Fitting an antibody Fv to a clostridial conserved domain protein

The site is a short loop between helices, where nonpolar side chains and exposed backbone lie beside charged and polar groups. A binder has to cover the greasy parts without burying polar atoms that have no partner. The target is a conserved domain protein from Clostridium, possibly a single domain of it. Nothing here is measured: all structures and effects on binding are computed.

Target: MPNKKIKEEIAMSKRELLKLFQVSQEVGLPLSTIQKHVREGKLKAKKNGREYLVTRIDLNSYLGIESNEDALKKDLEIANLKNKVKTYEYQLKNIKNMINNLDNIIEM

Starting Fv: VH: QVQLQQSGPELEKPGASVKISCKASGYTFTFFAFNWVKQSHGKSLEWIGLITNSKGFASYNQKFRGKATLTVDKSSSTAYMDLLSLTSEDSAVYFCARIIPRSGAFAYWGSGTPVTVSS VL: DIELTQSPAIMSASPGEKVTMTCSASSSVSYIHWYQQKSGTSPKRWIYDTSNLASGVPGRFSGSGSGNSYSLTISSVEAEDDATYYCQQYNDEPITFGSGTKVEIK

Folding the sequences together gives this model.
Amino acid sequence: MPNKKIKEEIAMSKRELLKLFQVSQEVGLPLSTIQKHVREGKLKAKKNGREYLVTRIDLNSYLGIESNEDALKKDLEIANLKNKVKTYEYQLKNIKNMINNLDNIIEM
Amino acid sequence: QVQLQQSGPELEKPGASVKISCKASGYTFTFFAFNWVKQSHGKSLEWIGLITNSKGFASYNQKFRGKATLTVDKSSSTAYMDLLSLTSEDSAVYFCARIIPRSGAFAYWGSGTPVTVSS
Amino acid sequence: DIELTQSPAIMSASPGEKVTMTCSASSSVSYIHWYQQKSGTSPKRWIYDTSNLASGVPGRFSGSGSGNSYSLTISSVEAEDDATYYCQQYNDEPITFGSGTKVEIK
């Protein structure tokens, strides 16, 4: 059974509405490509005023993702990897500072 | 590491057709688009179009509509480009490339497929 | 179509010189990407999102610009920098490239 935090993040992700420029950025396609695919019915979007909004579910269908749990696992893995990178960057910064402090002590 | 392996050089006569392949390999499959780029001798790079790897949704540069047809085989992670009714102006090196999401830069390029059209 | 005009088309430089090439867009774009291509090879991503160096690109390279006007600068050229450099926009279809700047190192 997926843990409660994963299920809560799935629910929040499914409620997300994306503007077309956000879709373009996330999937790595030109905005005009996304606009064409909306006009062609390949990407389902709903008009809200002068802009189109895409649900996470409709984006996943466009991407060919068949399972919301598989999509969430990938999103959470990406988030976890990003957090690890930030942690390693911080650790490297601290190691650099410790080396600099030791150099100062030795020169005293 | 993502790699793009393209099919080998082609020598064809005017009026013929050719099918070029681009196979993506590397780590676990993710969503992306195969992009195709033409480089004629002594000329700049021209974008032909793209096709999404899963659903096969394509978009074409208008200049290449009717000349190029893009297809994809999801199970083999291979994209194909058919060039129709070849002329000497189609003689070029054809690259496949992959955009990195959120940047729009082509981070991965195939080695290129030379196509020579001679009478 | 967004046209990208690169200048100069060809330049010569001696090792150690500073060189700058430009890329002008016919319409405002958000970012410009740069590729290095040596004869007989595929283009390589060189600078992405205007100013970020791709992995393995020497620190002597830099990119800058906004809107319609972008540049690539090599602070002190080296023999290995002999190549053609292309700019590219991703803002709208068709994705377009500049005509290139060929850098020849003497």

Numbering runs sequentially along each chain, not by an antibody scheme. Binder residues are marked VH or VL. Each mutant is built on the baseline, the best design so far, and compared with it.

The first mutant changes VH by T to W at position 52, K to R at 55 and F to I at 57. VH T52 grazes target L29 and Y62, VH K55 hydrogen-bonds to the target S61 backbone and lies against G64, and VH F57 rests on target K42 and Y62. Scoring these edits suggests much poorer binding. No reliable pose emerges. The tryptophan may crowd the site, or isoleucine may fail to replace a flat ring. The baseline stays.

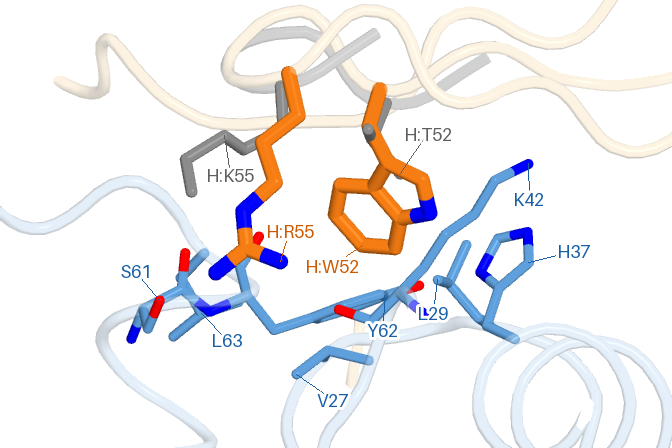
VH T to W at 52 and K to R at 55, overlaid on the baseline pose near target L29, S61 and Y62, with old side chains gray, new ones orange and target residues blue. Only one of the repeated predictions is pictured each time, with dashes for its possible hydrogen bonds; the text follows the consensus of the predictions, so the two can differ.

Next, VL takes Y to N at position 90 and N to Q at 91. VL Y90 hydrogen-bonds to the backbone of target G28 and L29 and covers L29 and P30, while VL N91 brushes target L31. On a quick pass, the pair seems to help predicted binding. VL N90 keeps only light contact, but VL Q91 makes a backbone-to-backbone hydrogen bond with target L31. VH F32 replaces F31 against target V27 and L63, and VH A58 loses its backbone bond to target H37. Removing the ring may let the loop settle differently. Both edits enter the baseline.

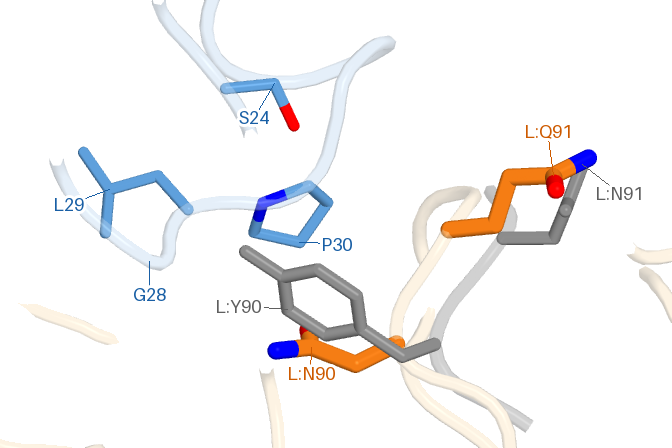
VL Y to N at 90 and N to Q at 91, with target G28, L29 and P30.

The binder is changed by P to R at VH position 101 and Q to W at VL 91. The proline skims target Q25 through G28, and the glutamine holds the backbone bond to target L31. The predicted result is impaired binding. VL W91 keeps that bond. VH R101 forms a salt bridge with target E26 but approaches target R56, whose like charge may cancel the benefit. Neither edit is kept.

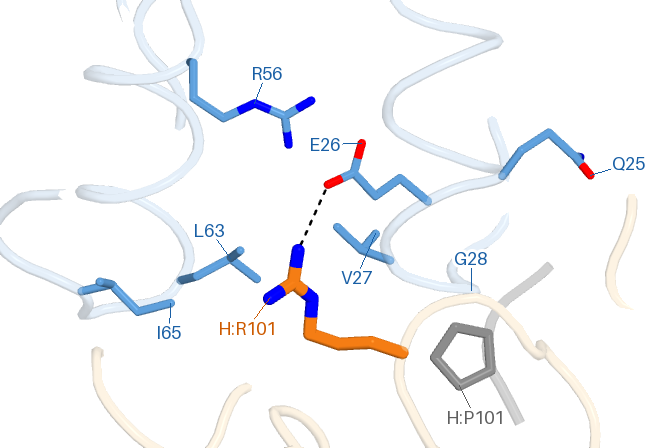
VH P to R at 101, with target E26, V27 and R56.

Another mutant pairs P to N at VH position 101, beside target Q25 through G28, with D to S at VL 92, which lightly meets target P30 and S32. Computed binding shows a loss relative to the baseline, which stands. VL S92 keeps the same faint contacts, while VH N101 no longer reaches target V27 or G28. A polar amide may suit that nonpolar edge poorly.

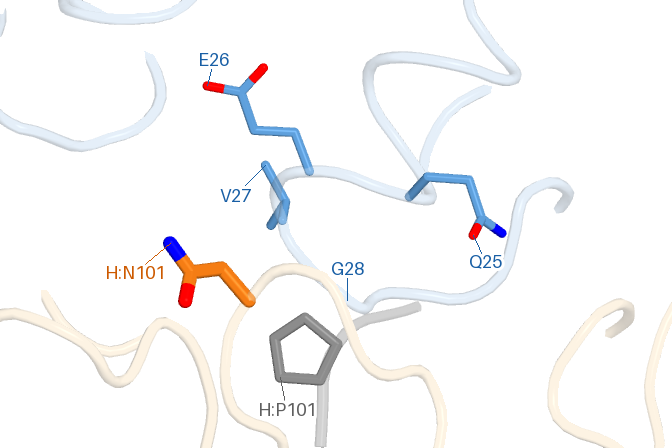
VH P to N at 101, with target Q25 through G28.

Now VH takes F to M at position 57 and S to F at 59, and VL takes N to F at 90. VH F57 lies on target K42 and Y62, VH S59 hydrogen-bonds to target K36, and VL N90 grazes target G28 and P30. Scoring suggests far poorer binding, and the edits are dropped. The Fv cannot be placed with confidence. Losing a ring and a hydroxyl while adding bulk in two places offers several possible causes.

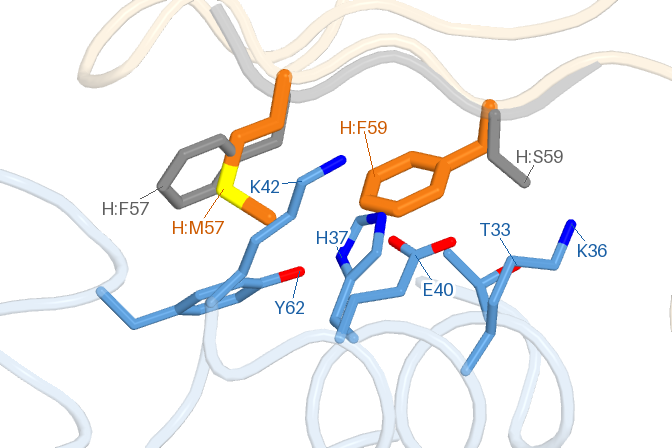
VH F to M at 57 and S to F at 59, overlaid on the baseline pose near target K36, K42 and Y62.

The next edits are S to K at VH position 59, the partner of target K36, and Y to F at VL 31, which just reaches target Q25. At first look, they seem to hurt predicted binding badly. There is no dependable pose, though lysine facing lysine is a plausible source of repulsion. The baseline holds.

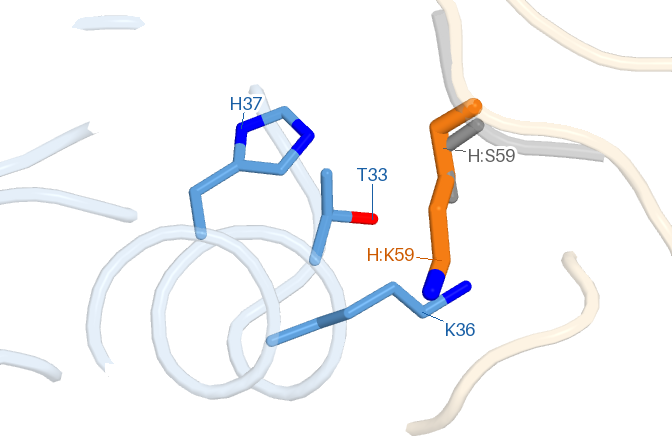
VH S to K at 59, overlaid on the baseline pose near target T33, K36 and H37.

VH is changed by F to Q at position 57 and S to E at 59, replacing the residues that meet target K42, Y62 and K36. A severe impairment is predicted, with no trustworthy pose, so both are discarded. Glutamate could in principle pair with target K36, but any such benefit seems outweighed by its extra length or by the missing ring.

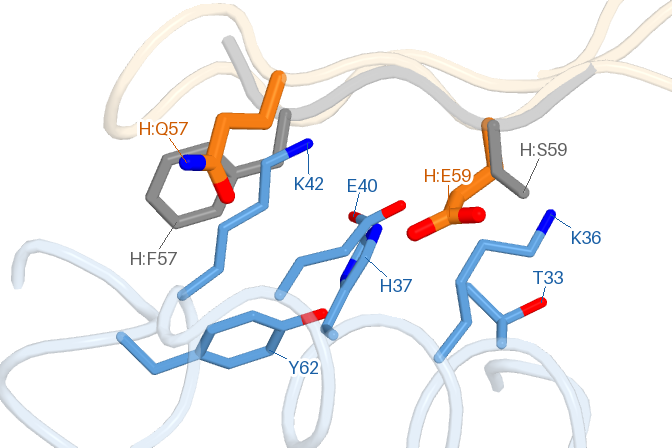
VH F to Q at 57 and S to E at 59, overlaid on the baseline pose near target K36, K42 and Y62.

A further VH mutant carries Y to L at position 27, F to Y at 29 and I to P at 100. None of the old residues touches the target steadily. Modelled binding shows a gain over the baseline, and all three edits carry forward. The new residues make no steady contact either, so contacts do not explain the gain. An effect on loop shape is possible.

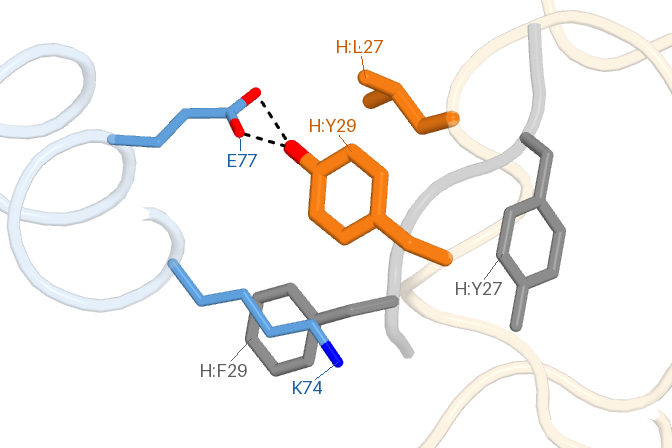
VH Y to L at 27 and F to Y at 29, with the earlier binder overlaid on the new pose and target K74 and E77 drawn.

Next come I to R at VH position 99, which sits against target G28, and N to G at VL 90, which skims target G28, P30 and L31. Scoring suggests poorer binding. VH R99 still meets target G28, while VL G90 only brushes target P30. The arginine gains no evident charge partner, and glycine may loosen the loop. Both are set aside.

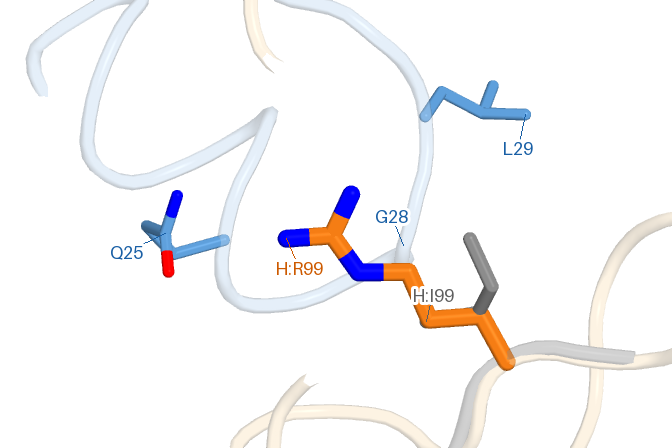
VH I to R at 99, with the earlier binder overlaid on the new pose near target Q25, G28 and L29.

VH then takes F to Y at position 32 and F to A at 57. The first ring covers target V27 and L63, the second target K42 and Y62. A quick pass predicts that this hurts binding greatly, and no pose is credible. Alanine presumably leaves a gap, and the added hydroxyl may sit poorly on a greasy patch. The baseline is unchanged.

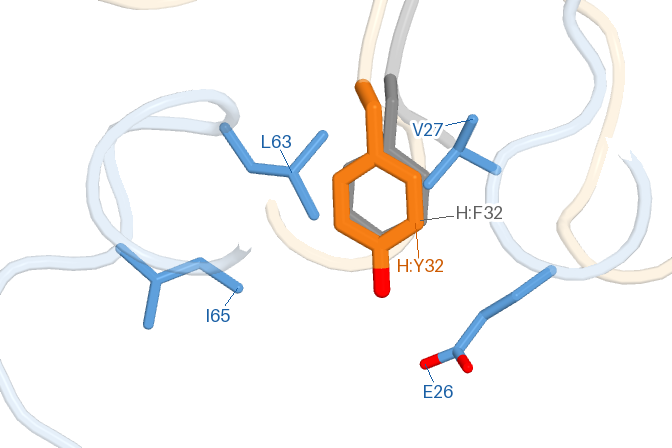
VH F to Y at 32, with target V27, L63 and I65.

The binder is changed by P to Y at VH position 101 and D to T at VL 92. The proline grazes target Q25 and E26, and the aspartate target P30 and S32. The prediction is essentially no net effect. VH Y101 leans on target E26, VL T92 keeps the same light contacts, VH F32 reaches target I65, and VL Y31 reaches target F21. These additions apparently bring little, and the baseline stays.

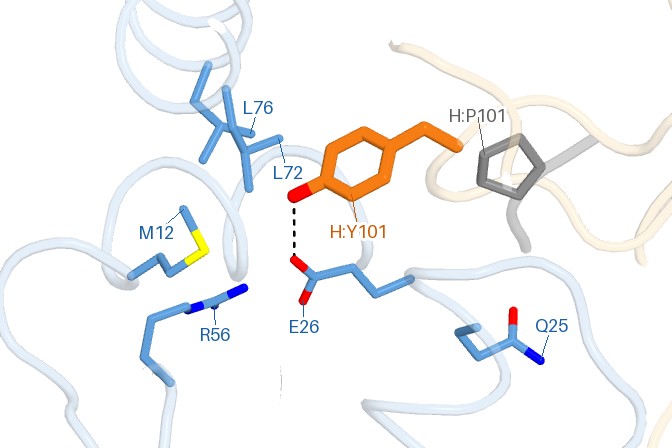
VH P to Y at 101, with target Q25, E26 and R56.

The following VH mutant has L to R at position 27, which lacks steady target contact, and L to F at 50, which rests on target L29. Computed binding falls below the baseline. VH R27 stays clear of the target. VH F50 spreads across target L29, T33 and H37, but VL E93 loses its packing against target P30 and T33. The ring may displace a useful neighbor. Neither edit is retained.

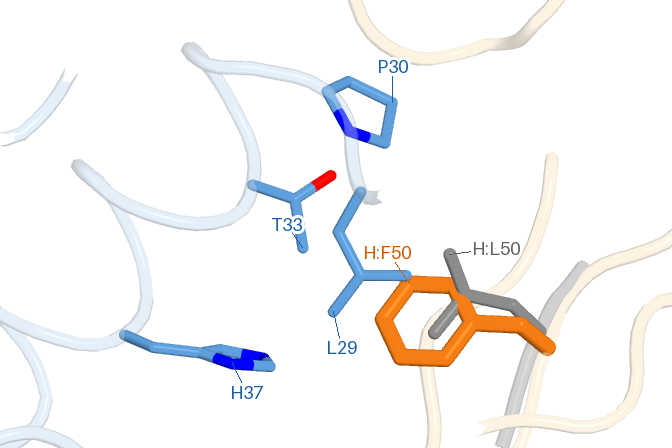
VH L to F at 50, with target L29, P30, T33 and H37.

Next are I to S at VH position 99, against target G28, and I to V at VL 32, which has no steady contact. Scoring suggests better binding. VH S99 hydrogen-bonds to the target G28 backbone, while VL V32 remains out of contact. VH F31 takes target V27 and L63 back from F32, and VH L50 meets target T33. A small side chain may fit better against the exposed glycine backbone. Both edits join the baseline.

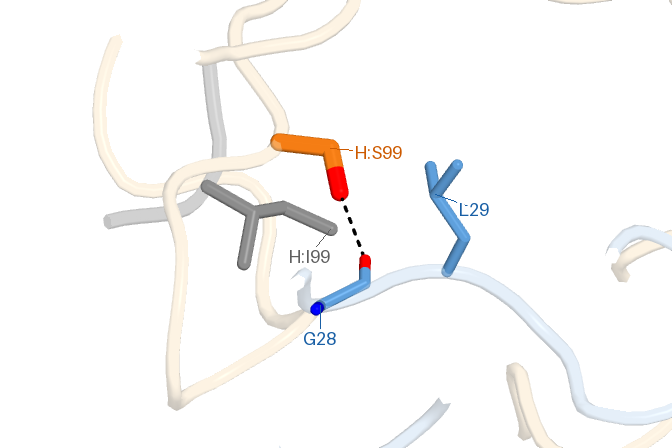
VH I to S at 99, with target G28 and L29.

VH now takes K to L at position 55 and S to T at 59, replacing the hydrogen-bond partners of the target S61 backbone and K36. On a quick pass, predicted binding suffers heavily. VH T59 preserves its bond, but VH L55 cannot make one and lies on target Y62 instead. VH F32 again replaces F31 on the nonpolar patch. The lost lysine bond is the likelier cause, and the baseline stands.

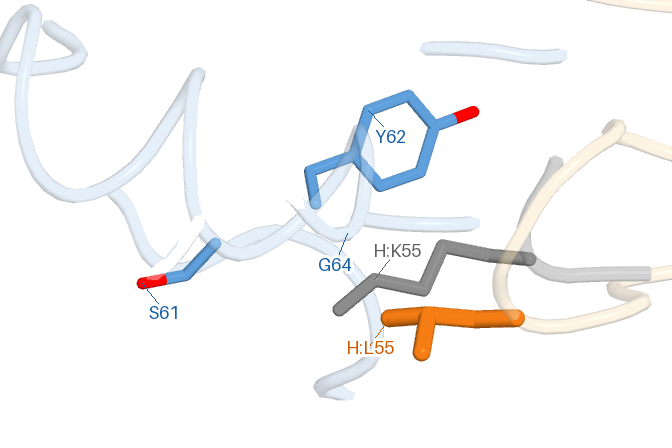
VH K to L at 55, with target S61, Y62 and G64.

The binder is changed by F to Y at VH position 31, A to T at VH 58 and N to Y at VL 90. VH F31 covers target V27 and L63, the VH A58 backbone is again bonded to target H37, and VL N90 brushes target L29 and P30. A large impairment is predicted. VH T58 keeps its bond, and VL Y90 bonds to the target G28 backbone and covers G28 through P30. However, VH Y31 shifts toward target I65, both it and VH P101 lose packing with target V27, and VL E93 leaves target P30. Those losses may outweigh the gains. All three edits are dropped.

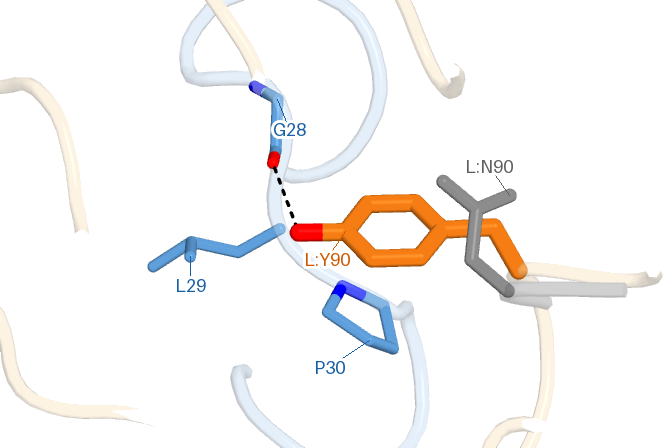
VL N to Y at 90, with target G28, L29 and P30.

Another VH mutant combines P to I at position 100, restoring the starting residue, with P to V at 101. VH P100 grazes target V27 and G28, and VH P101 now rests on V27. Modelled binding shows a gain, and this becomes the baseline. The new side chains make the same contacts, and VH S99 loses its bond to target G28, so contacts do not account for the result. Removing adjacent prolines may relax the loop.

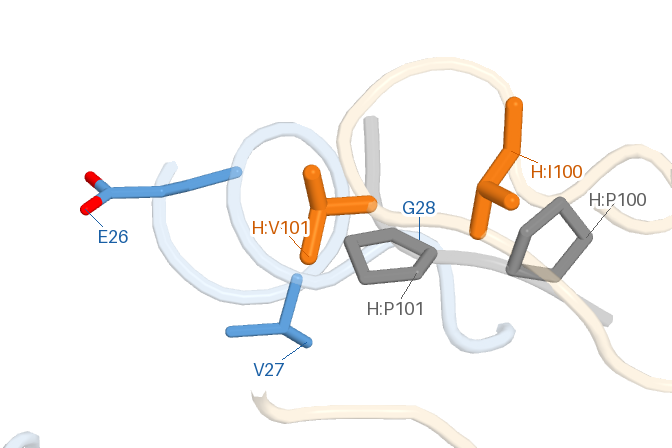
VH P to I at 100 and P to V at 101, with target E26, V27 and G28.

Next, VH takes K to E at position 55 and S to T at 99, and VL takes N to Y at 90. VH K55 engages target S61 and G64, VH S99 skims target G28 and L29, and VL N90 skims target L29 and P30. Scoring suggests much poorer binding. VH E55 still meets target G64 but loses the S61 bond, probably because a carboxylate cannot donate to a backbone carbonyl. VH T99 only grazes target G28, and VL Y90 again bonds to its backbone. VH V101 leaves target V27, and VL D92 loses a hydrogen bond to target S32. The baseline remains.

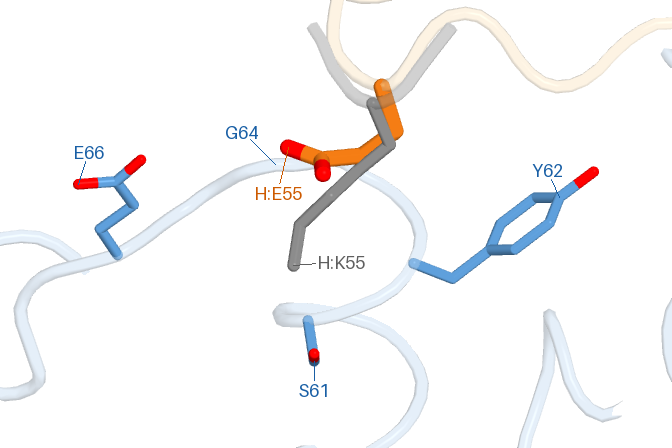
VH K to E at 55, with target S61, G64 and E66.

The best design is therefore the mutant that brings in VH V101. Relative to the start, VH carries Y to L at 27, F to Y at 29, I to S at 99 and P to V at 101. VL carries I to V at 32, Y to N at 90 and N to Q at 91. It is predicted to bind far better than the start, with moderate confidence in the modelled interface.

Final Fv: VH: QVQLQQSGPELEKPGASVKISCKASGLTYTFFAFNWVKQSHGKSLEWIGLITNSKGFASYNQKFRGKATLTVDKSSSTAYMDLLSLTSEDSAVYFCARSIVRSGAFAYWGSGTPVTVSS VL: DIELTQSPAIMSASPGEKVTMTCSASSSVSYVHWYQQKSGTSPKRWIYDTSNLASGVPGRFSGSGSGNSYSLTISSVEAEDDATYYCQQNQDEPITFGSGTKVEIK

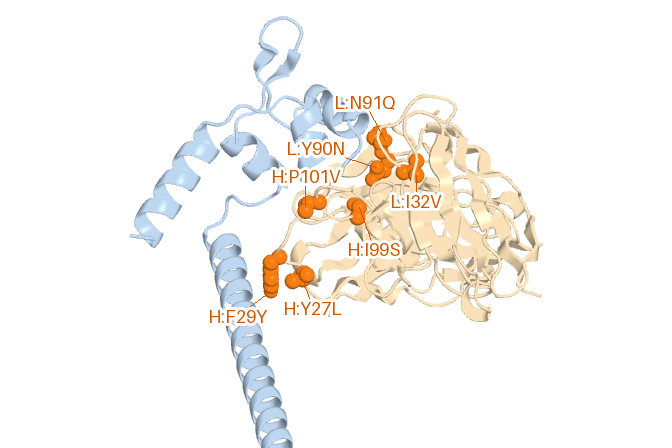
The final complex, with the target pale blue, the binder pale orange and side chains that differ from the start as orange spheres.

Since no edit is tested alone, preferences at single positions are inferences. The predictions favor nonpolar cover for the target's greasy residues: VH F31 on V27 and L63, VH V101 on V27, VH L50 on L29 and T33, and VL I95 on P30. They also favor an aromatic ring at VH 57 against target K42 and Y62, lysine at VH 55 for the target S61 backbone, and a small hydroxyl at VH 59 for target K36. Every mutant that alters one of those three fares far worse.

The other polar anchors are VL E93, which bonds to target S32 and T33 and forms a salt bridge with K36, and VL D92, which bonds to target S32. Backbone bonds from VH A58, VH R102 and VL Q91 reach target H37, E26 and L31, respectively. Near target G28, the predictions favor modest polar side chains, serine at VH 99 and asparagine at VL 90. They argue against rings at VL 90 or VH 50 despite the extra contact, against long or bulky residues at VH 59, and against a positive charge at VH 101 near target R56.